# A minibinder for a CBM-cenC domain

The target, a CBM-cenC domain-containing protein from Enterobacteriaceae: MSENLISNGEFDNGNSQWGFTSNGSGVATENETVTVINNYCRITSTEAIYQQINLEPGKKYLIKIYSRSPFLTGTLSVMTENTNDVWGVPVIINKNRSNTWHEEQFIVEAQASWVSPLMIHIRAEQNPEPSFYLDVDKIDLTETI

The starting binder, 75 residues long: MTLKELLDYIEEVLKSFGFTQEEIKNQQESVEELAPEVGVDRLYEAFEAFKKSYEALVELYKKNPDAPMFKRILN

Computed backbone of the complex, before any changes:
């Protein structure tokens, strides 16, 4: 049985364990770009949340994420601490801009070429409207076969 | 631009991206629900930004078919 490698993925402890960007790059501040409301996280347009993870090269991991937004899609990726570098091609989440909470699942195989520290990175779509957002919740990352 | 014009445009663009009829209908329903509160022009701007981002992502997929990435699981 694999443990969830994400801490506070249900946002039951506020934004504990999560980093936030302030302008879609660089180090986030807690109070300007991301809010936690009713045990979920609201990510403002263009901004991201991230958390350090430790993946073993060659192993496969299952990530589950709930999302909703009538405004924005999002992207999911594994990145370095520097948000300008994205490992591989990000995958789109909330592709249909559904405002109904729904779960999406993805598998990723950790690559030996990925340089630690690694971050799981969830970004709200880059969009000129600053009032738009992407909500996320129940983020789960487990080793799988 | 009218709401109907926006909904027709959304359908045209999403069909060209290969979205299913169900996916298109869901996006159109969300836009209809939000238009009174957000405004058609703002929803159009948001859709145009999405369109540009999605086109860029599709090009990345085409250029990097073997790149490591999260692979979606379909139920």
């Amino acid at each position: 049985m694999s443990e969830n490698l994400i801490s506070n993925g249900e946002f039951d402890n506020g934004n504990s364990q999560w980093g936030f960007t302030s302008n879609g790059s660089g180090v986030a501040t807690e109070n300007e770009t991301v809010t936690v409301i009713n045990n979920y996280c609201r990510i403002t347009s263009t901004e991201a949340i991230y958390q350090q993870i430790n993946l073993e090269p060659g192993k496969k991991y299952l990530i589950k994420i709930y999302s909703r937004s009538p405004f924005l899609t999002g992207t999911l990726s594994v990145m370095t601490e520097n948000t300008n570098d994205v490992w591989g091609v990000p995958v789109i989440i909330n592709k249909n801009r559904s405002n109904t909470w729904h779960e999406e699942q993805f598998i990723v195989e950790a690559q030996a070429s990925w340089v630690s520290p690694l971050m799981i990175h969830i970004r709200a779509e880059q969009n000129p409207e600053p009032s738009f957002y992407l909500d996320v919740d129940k983020i789960d990352l487990t080793e799988t076969i | 631009m009218t709401l109907k014009e926006l909904l027709d445009y959304i359908e045209e663009v999403l069909k060209s991206f290969g979205f299913t009829q169900e996916e298109i209908k869901n996006q159109q329903e969300s836009v209809e629900e939000l238009a009174p509160e957000v405004g058609v022009d703002r929803l159009y701007e948001a859709f145009e930004a999405f369109k540009k981002s999605y086109e860029a992502l599709v090009e990345l997929y085409k250029k990097n078919p073997d790149a490591p990435m999260f692979k979606r699981i379909l139920n």

The site combines target strands, including residues 76–78 and 104–108, with loops around P70, K95 and E129. The binder's second and third helices lie mostly against the loops, while its C-terminal tail runs along a strand.

All structures and binding outcomes here are computer predictions, not measurements. Every edit is in the binder, and each trial is compared with the current lead, initially the starting design.

## The helices and the tail

Trial 1. In helix 3, Y61 rests on target V89 and hydrogen-bonds to the backbone of target P90. What does Y61F do?

Prediction: It ranks far worse, with no reliable bound structure. Phenylalanine lacks only the hydroxyl, so that hydrogen bond probably helps seat the helix.

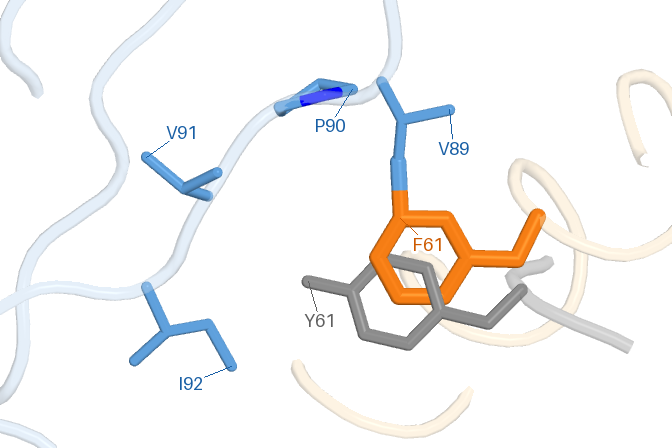
Y61F beside target V89, P90, V91 and I92, with the old side chain gray, the new one orange and target residues blue. Only one of the repeated predictions is pictured each time, with dashes for its possible hydrogen bonds; only those that persist from model to model count as bonds in the text.

Trial 2. L34, in helix 2, lies against target P70. How does L34I fare?

Prediction: It scores below the current lead, and its placement is uncertain. Isoleucine branches closer to the backbone, which may suit the helix or this contact less well.

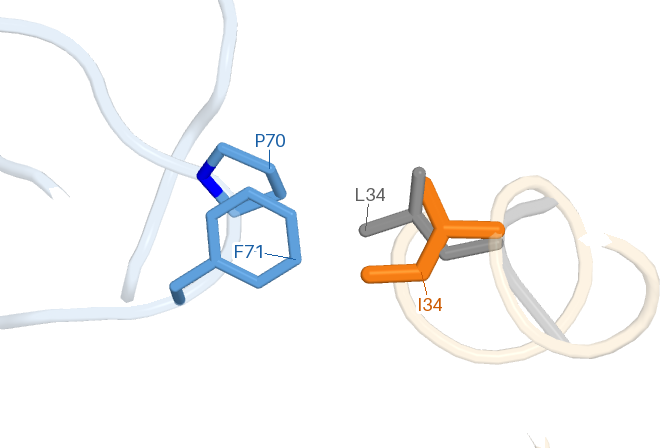
L34I, overlaid on the earlier pose, near target P70 and F71.

Trial 3. V31 in helix 2 has no lasting target contact, and A67 in the tail grazes target G88 and V89. What follows from V31A+A67K?

Prediction: The pair ranks better and becomes the current lead. A31 makes no steady contact and K67 only brushes target V89, but binder N64 now meets V89, and binder M69 meets target S77 and V78. The tail may settle more closely, though neither edit can be credited alone.

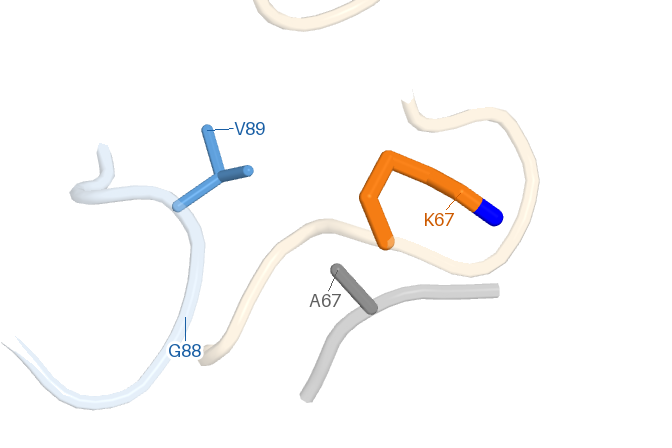
A67K next to target G88 and V89.

Trial 4. The tail's I73 pairs backbone to backbone with target Q105 and packs against Q105, F106 and I107. What about I73V?

Prediction: It is predicted to stabilize the complex greatly and is carried forward. Valine keeps the same contacts, so they do not explain the gain. Farther away, binder F19 shifts from target K95 to R97, and binder N26 bonds to the backbone of target N96. The smaller side chain may allow a slightly different seating.

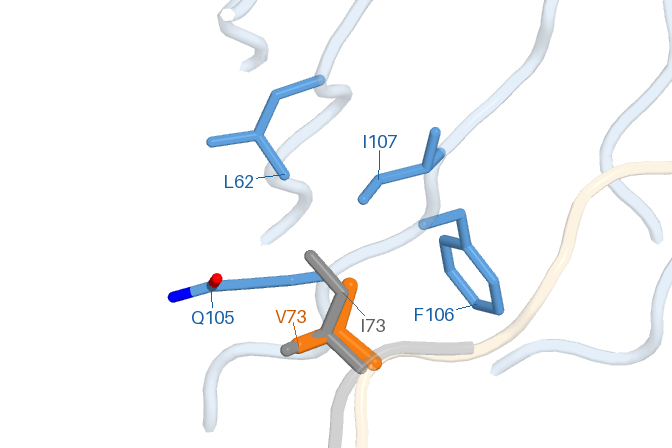
I73V among target L62, Q105, F106 and I107.

## Charged contacts and the hydrophobic pocket

Trial 5. In helix 2, E23 forms a salt bridge with target K95, and A31 grazes target F71. The tail's R72 bridges to target E104, bonds to the I92 backbone and touches K95 and F106. How does E23I+A31F+R72Q compare?

Prediction: It ranks far worse. I23 touches only target N96, Q72 only target F106, and F31 finds no steady partner. Losing both salt bridges is a likely cause.

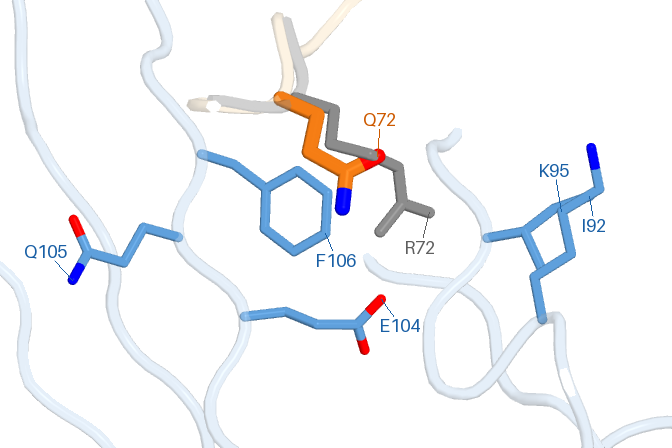
R72Q with target I92, K95, E104, Q105 and F106.

Trial 6. F19, in the loop before helix 2, touches target R97. The tail's F70 fills a pocket lined by target I63, L76, S77, V78, V91, F106 and V108. What does F19Q+F70Q do?

Prediction: The pair is predicted to weaken binding sharply, leaving no dependable pose. A polar amide is probably a poor fit for that mostly hydrophobic pocket, although F19Q may contribute.

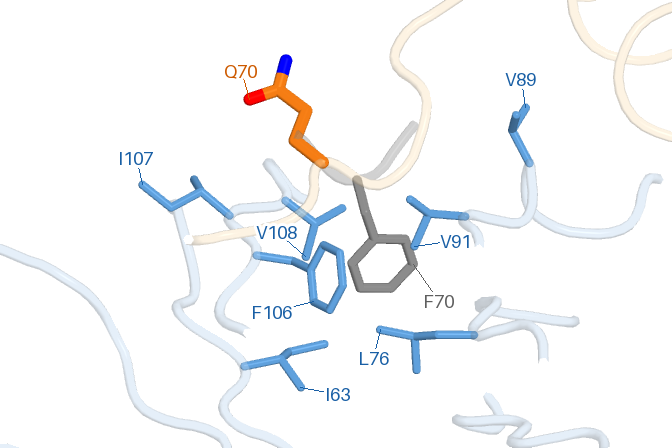
F70Q, overlaid on the earlier pose, among target I63, L76, V91, F106 and V108.

Trial 7. Besides its salt bridge to target K95, E23 touches target N96. What happens with E23H?

Prediction: This edit scores far below the current lead. Histidine touches target N96 and S98, the bridge is gone, and binder N26 loses its hold on the same loop. A negative charge seems to matter here.

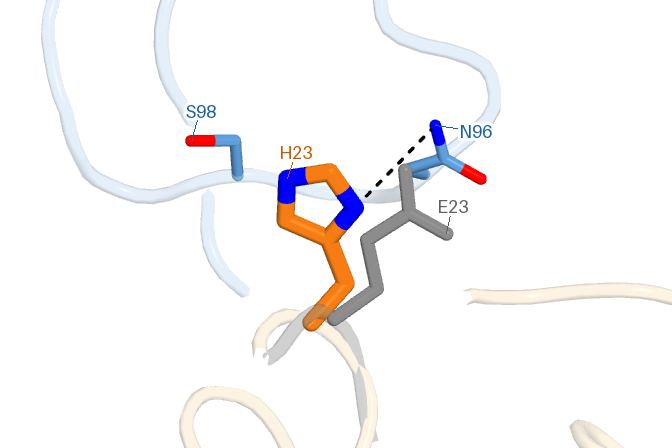
E23H near target N96 and S98, with the old binder overlaid on the new pose.

Trial 8. In helix 2, A31 brushes target F71, and V38 brushes target E129 and F132. In helix 3, L43 packs against target F71 and F132. How does A31L+V38F+L43E fare?

Prediction: It ranks far worse, and no convincing complex emerges. Glutamate puts a charge against aromatic rings, and the larger residues may crowd the helices. These effects cannot be separated.

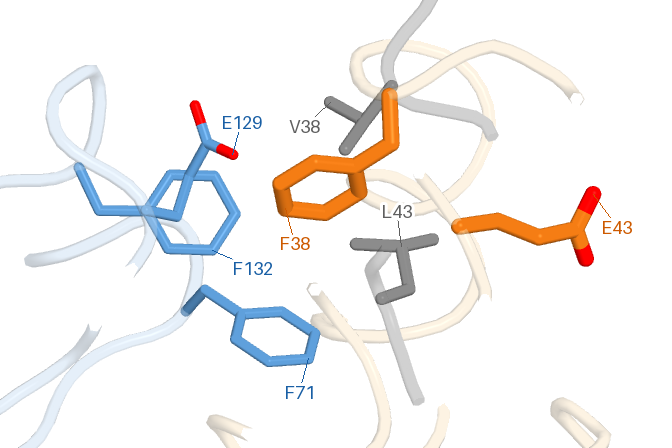
V38F and L43E, overlaid on the earlier pose, near target F71, E129 and F132.

Trial 9. The tail's K71 makes a backbone hydrogen bond with target I107. What does K71M change?

Prediction: It is predicted to destabilize the complex severely. The backbone bond disappears, and methionine touches target L76, V91 and V108, part of the pocket used by binder F70. A second hydrophobic residue may pull the tail out of alignment.

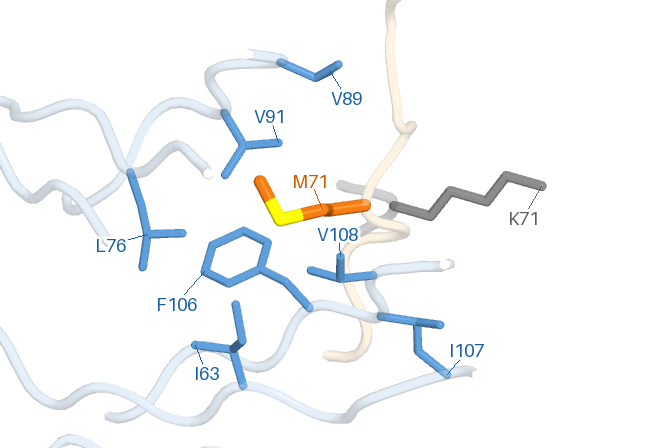
K71M among target L76, V91, I107 and V108.

Trial 10. L57 in helix 3 rests on target P90, while F70 occupies the pocket. What about L57I+F70I?

Prediction: The pair ranks about level, so the current lead stays. I57 only skims the target around P90. I70 loses target I63 and V78 but reaches the rest of the pocket, suggesting that it accepts a non-aromatic hydrophobic side chain.

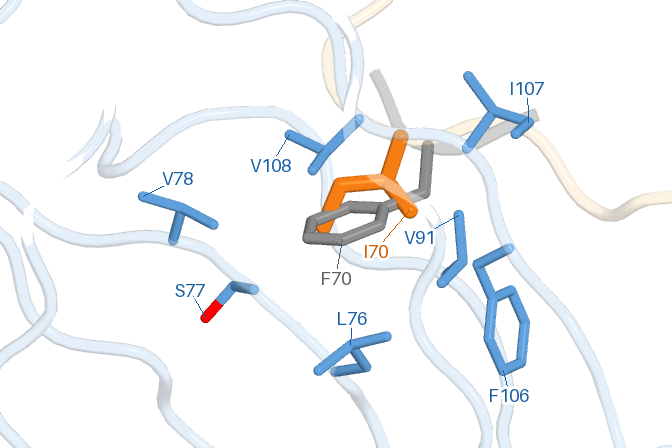
F70I among target L76, S77, V78, V91, F106 and V108.

## The aromatic patch and the strand edge

Trial 11. L43 lies on target F71 and F132. F50, also in helix 3, touches target T73, R97 and E125, and R72 bridges to target E104. What follows from L43Q+F50L+R72L?

Prediction: The variant scores far below the current lead and has no trustworthy placement. It gives up a hydrophobic contact, a broad ring and a salt bridge at once, and any of these could be responsible.

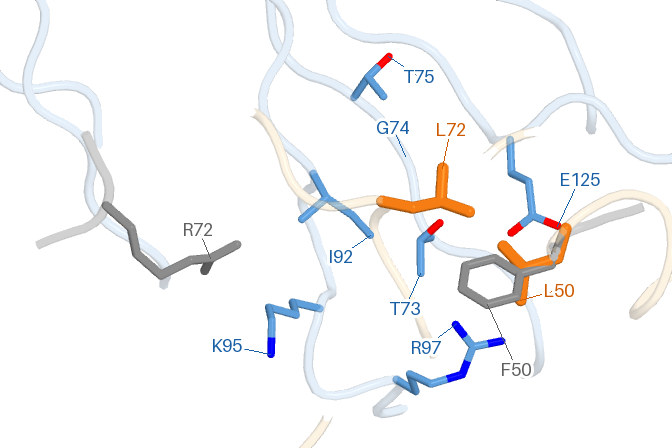
R72L and F50L, overlaid on the earlier pose, near target T73, I92, K95, R97 and E125.

Trial 12. K71 and V73 pair with the backbones of target I107 and Q105, respectively. How does K71R+V73I compare?

Prediction: It ranks far worse, although both positions keep their contacts. The shifts at binder F19 and N26 from trial 4 are reversed. This fits a preference for valine at 73, but arginine's share is unknown.

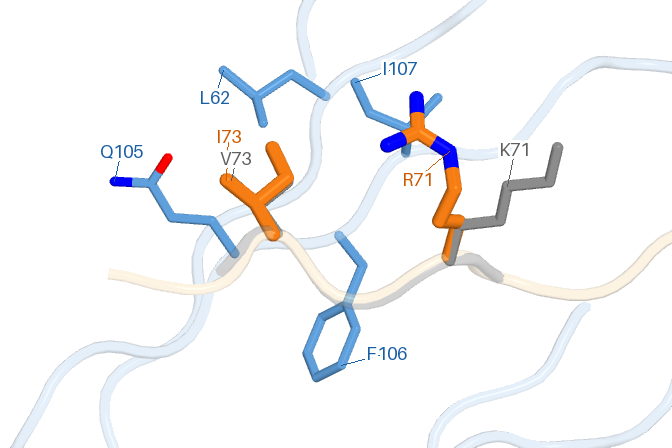
V73I and K71R beside target L62, Q105, F106 and I107.

Trial 13. E23 bridges to target K95, while L43 and its helix 3 neighbor F47 both touch target F71. What does E23I+L43M+F47H do?

Prediction: These edits are predicted to weaken binding greatly. I23 retains only target N96, M43 has no steady contact, and H47 just brushes target R97. Losing both the bridge and the packing on target F71 probably loosens the helices.

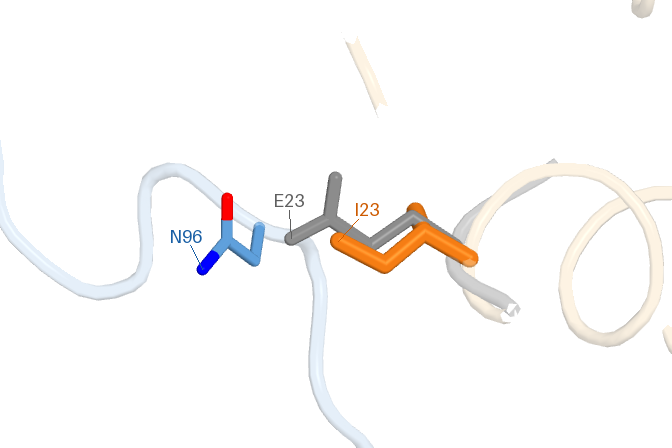
E23I near target N96, with the old binder overlaid on the new pose.

## Around target R97 and the neighboring loops

Trial 14. Q27 in helix 2 hydrogen-bonds to target R97 and touches target F71. L43 covers target F71 and F132, and K67 grazes target V89. How does Q27P+L43G+K67F fare?

Prediction: It ranks far worse, with its pose unresolved. Proline and glycine both tend to disrupt helices, and neither can reproduce the old side chain's contacts, so fold and interface may both suffer.

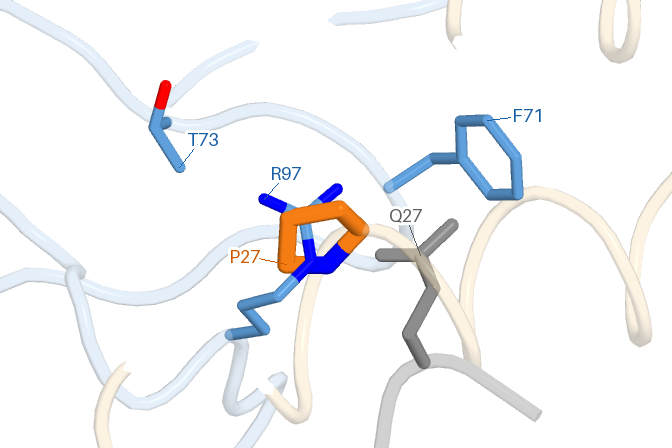
Q27P, overlaid on the earlier pose, near target F71, T73 and R97.

Trial 15. Q27 bonds to target R97, and R72 to target E104 and the I92 backbone. What happens with Q27E+R72Q?

Prediction: The pair scores far below the current lead, without a credible bound arrangement. Glutamate might be expected to suit target R97, but any such benefit is outweighed. As in trial 5, losing R72 is a plausible but unisolated cause.

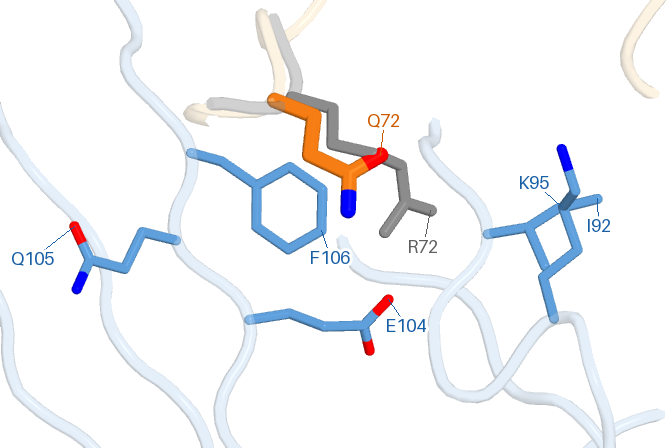
R72Q beside target I92, K95, E104, Q105 and F106.

Trial 16. Q27 touches target F71 and R97. In helix 3, A46 touches target F71 and F132 and bonds through its backbone to N127, while A49 meets target N127 and P128. What does Q27T+A46S+A49Y do?

Prediction: The combination is predicted to strengthen binding and becomes the current lead. T27 keeps the bond to target R97, S46 bonds to target N127, and Y49 spreads across target Q126, N127 and P128. Better coverage of that loop may offset reduced packing on target F71, though no edit is tested alone.

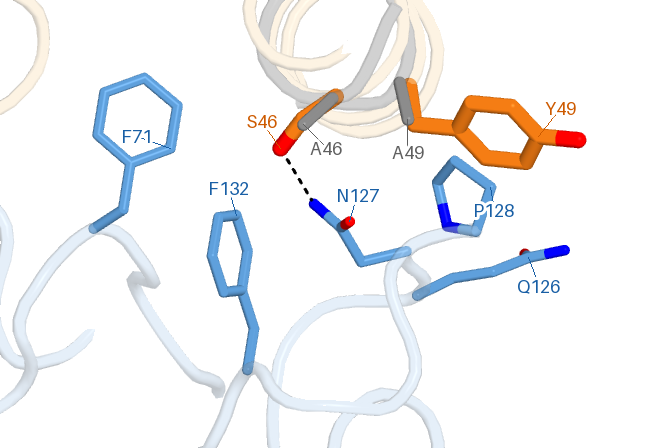
A46S and A49Y near target F71, Q126, N127, P128 and F132.

Trial 17. The tail's M69 lightly touches target V89, I107 and V108. What about M69V?

Prediction: The ranking is essentially unchanged, and the edit is not kept. Valine packs against target V108 and W114, but these contacts bring no evident advantage.

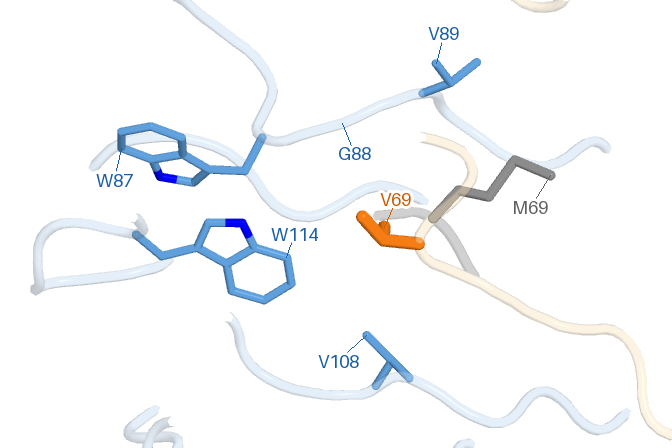
M69V near target W87, G88, V89, V108 and W114.

## What this target wants

The best design carries Q27T+V31A+A46S+A49Y+A67K+I73V. It ranks far better than the start and has a confidently predicted interface, in which K67 also forms a salt bridge with target D85.

Its sequence: MTLKELLDYIEEVLKSFGFTQEEIKNTQESAEELAPEVGVDRLYESFEYFKKSYEALVELYKKNPDKPMFKRVLN

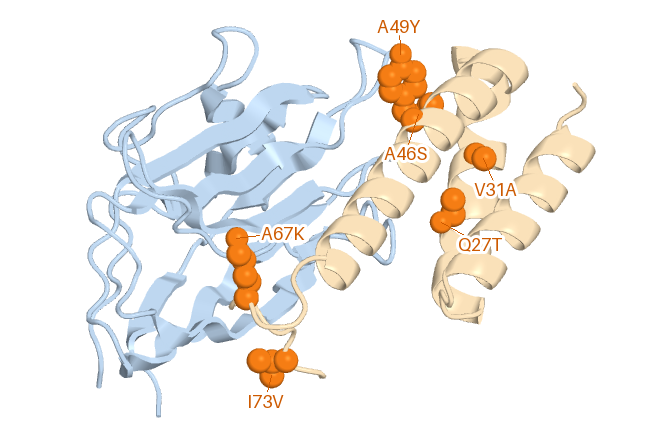
The final complex, with the target pale blue, the binder pale orange and the changed side chains as orange spheres.

The predictions favor a tail that pairs with target Q105 and I107. It needs a hydrophobic residue at binder position 70 to fill the pocket, lysine rather than methionine at 71, and valine rather than isoleucine at 73. They also favor opposite charges across the interface: binder E23 against target K95 and, on less direct evidence, binder R72 against target E104.

On the helices, the favored pattern keeps the Y61 hydroxyl at the target P90 backbone, and leucines at 34 and 43 against target P70, F71 and F132. Small hydrogen-bonding residues at 27 and 46 and tyrosine at 49 are favored as a set, facing target R97 and Q126–P128.

The predictions argue against removing the salt bridges, placing polar groups in the pocket or on the aromatic patch, and putting proline or glycine in the helices. Most of these warnings rest on combined edits, so they are less certain than the single-edit results.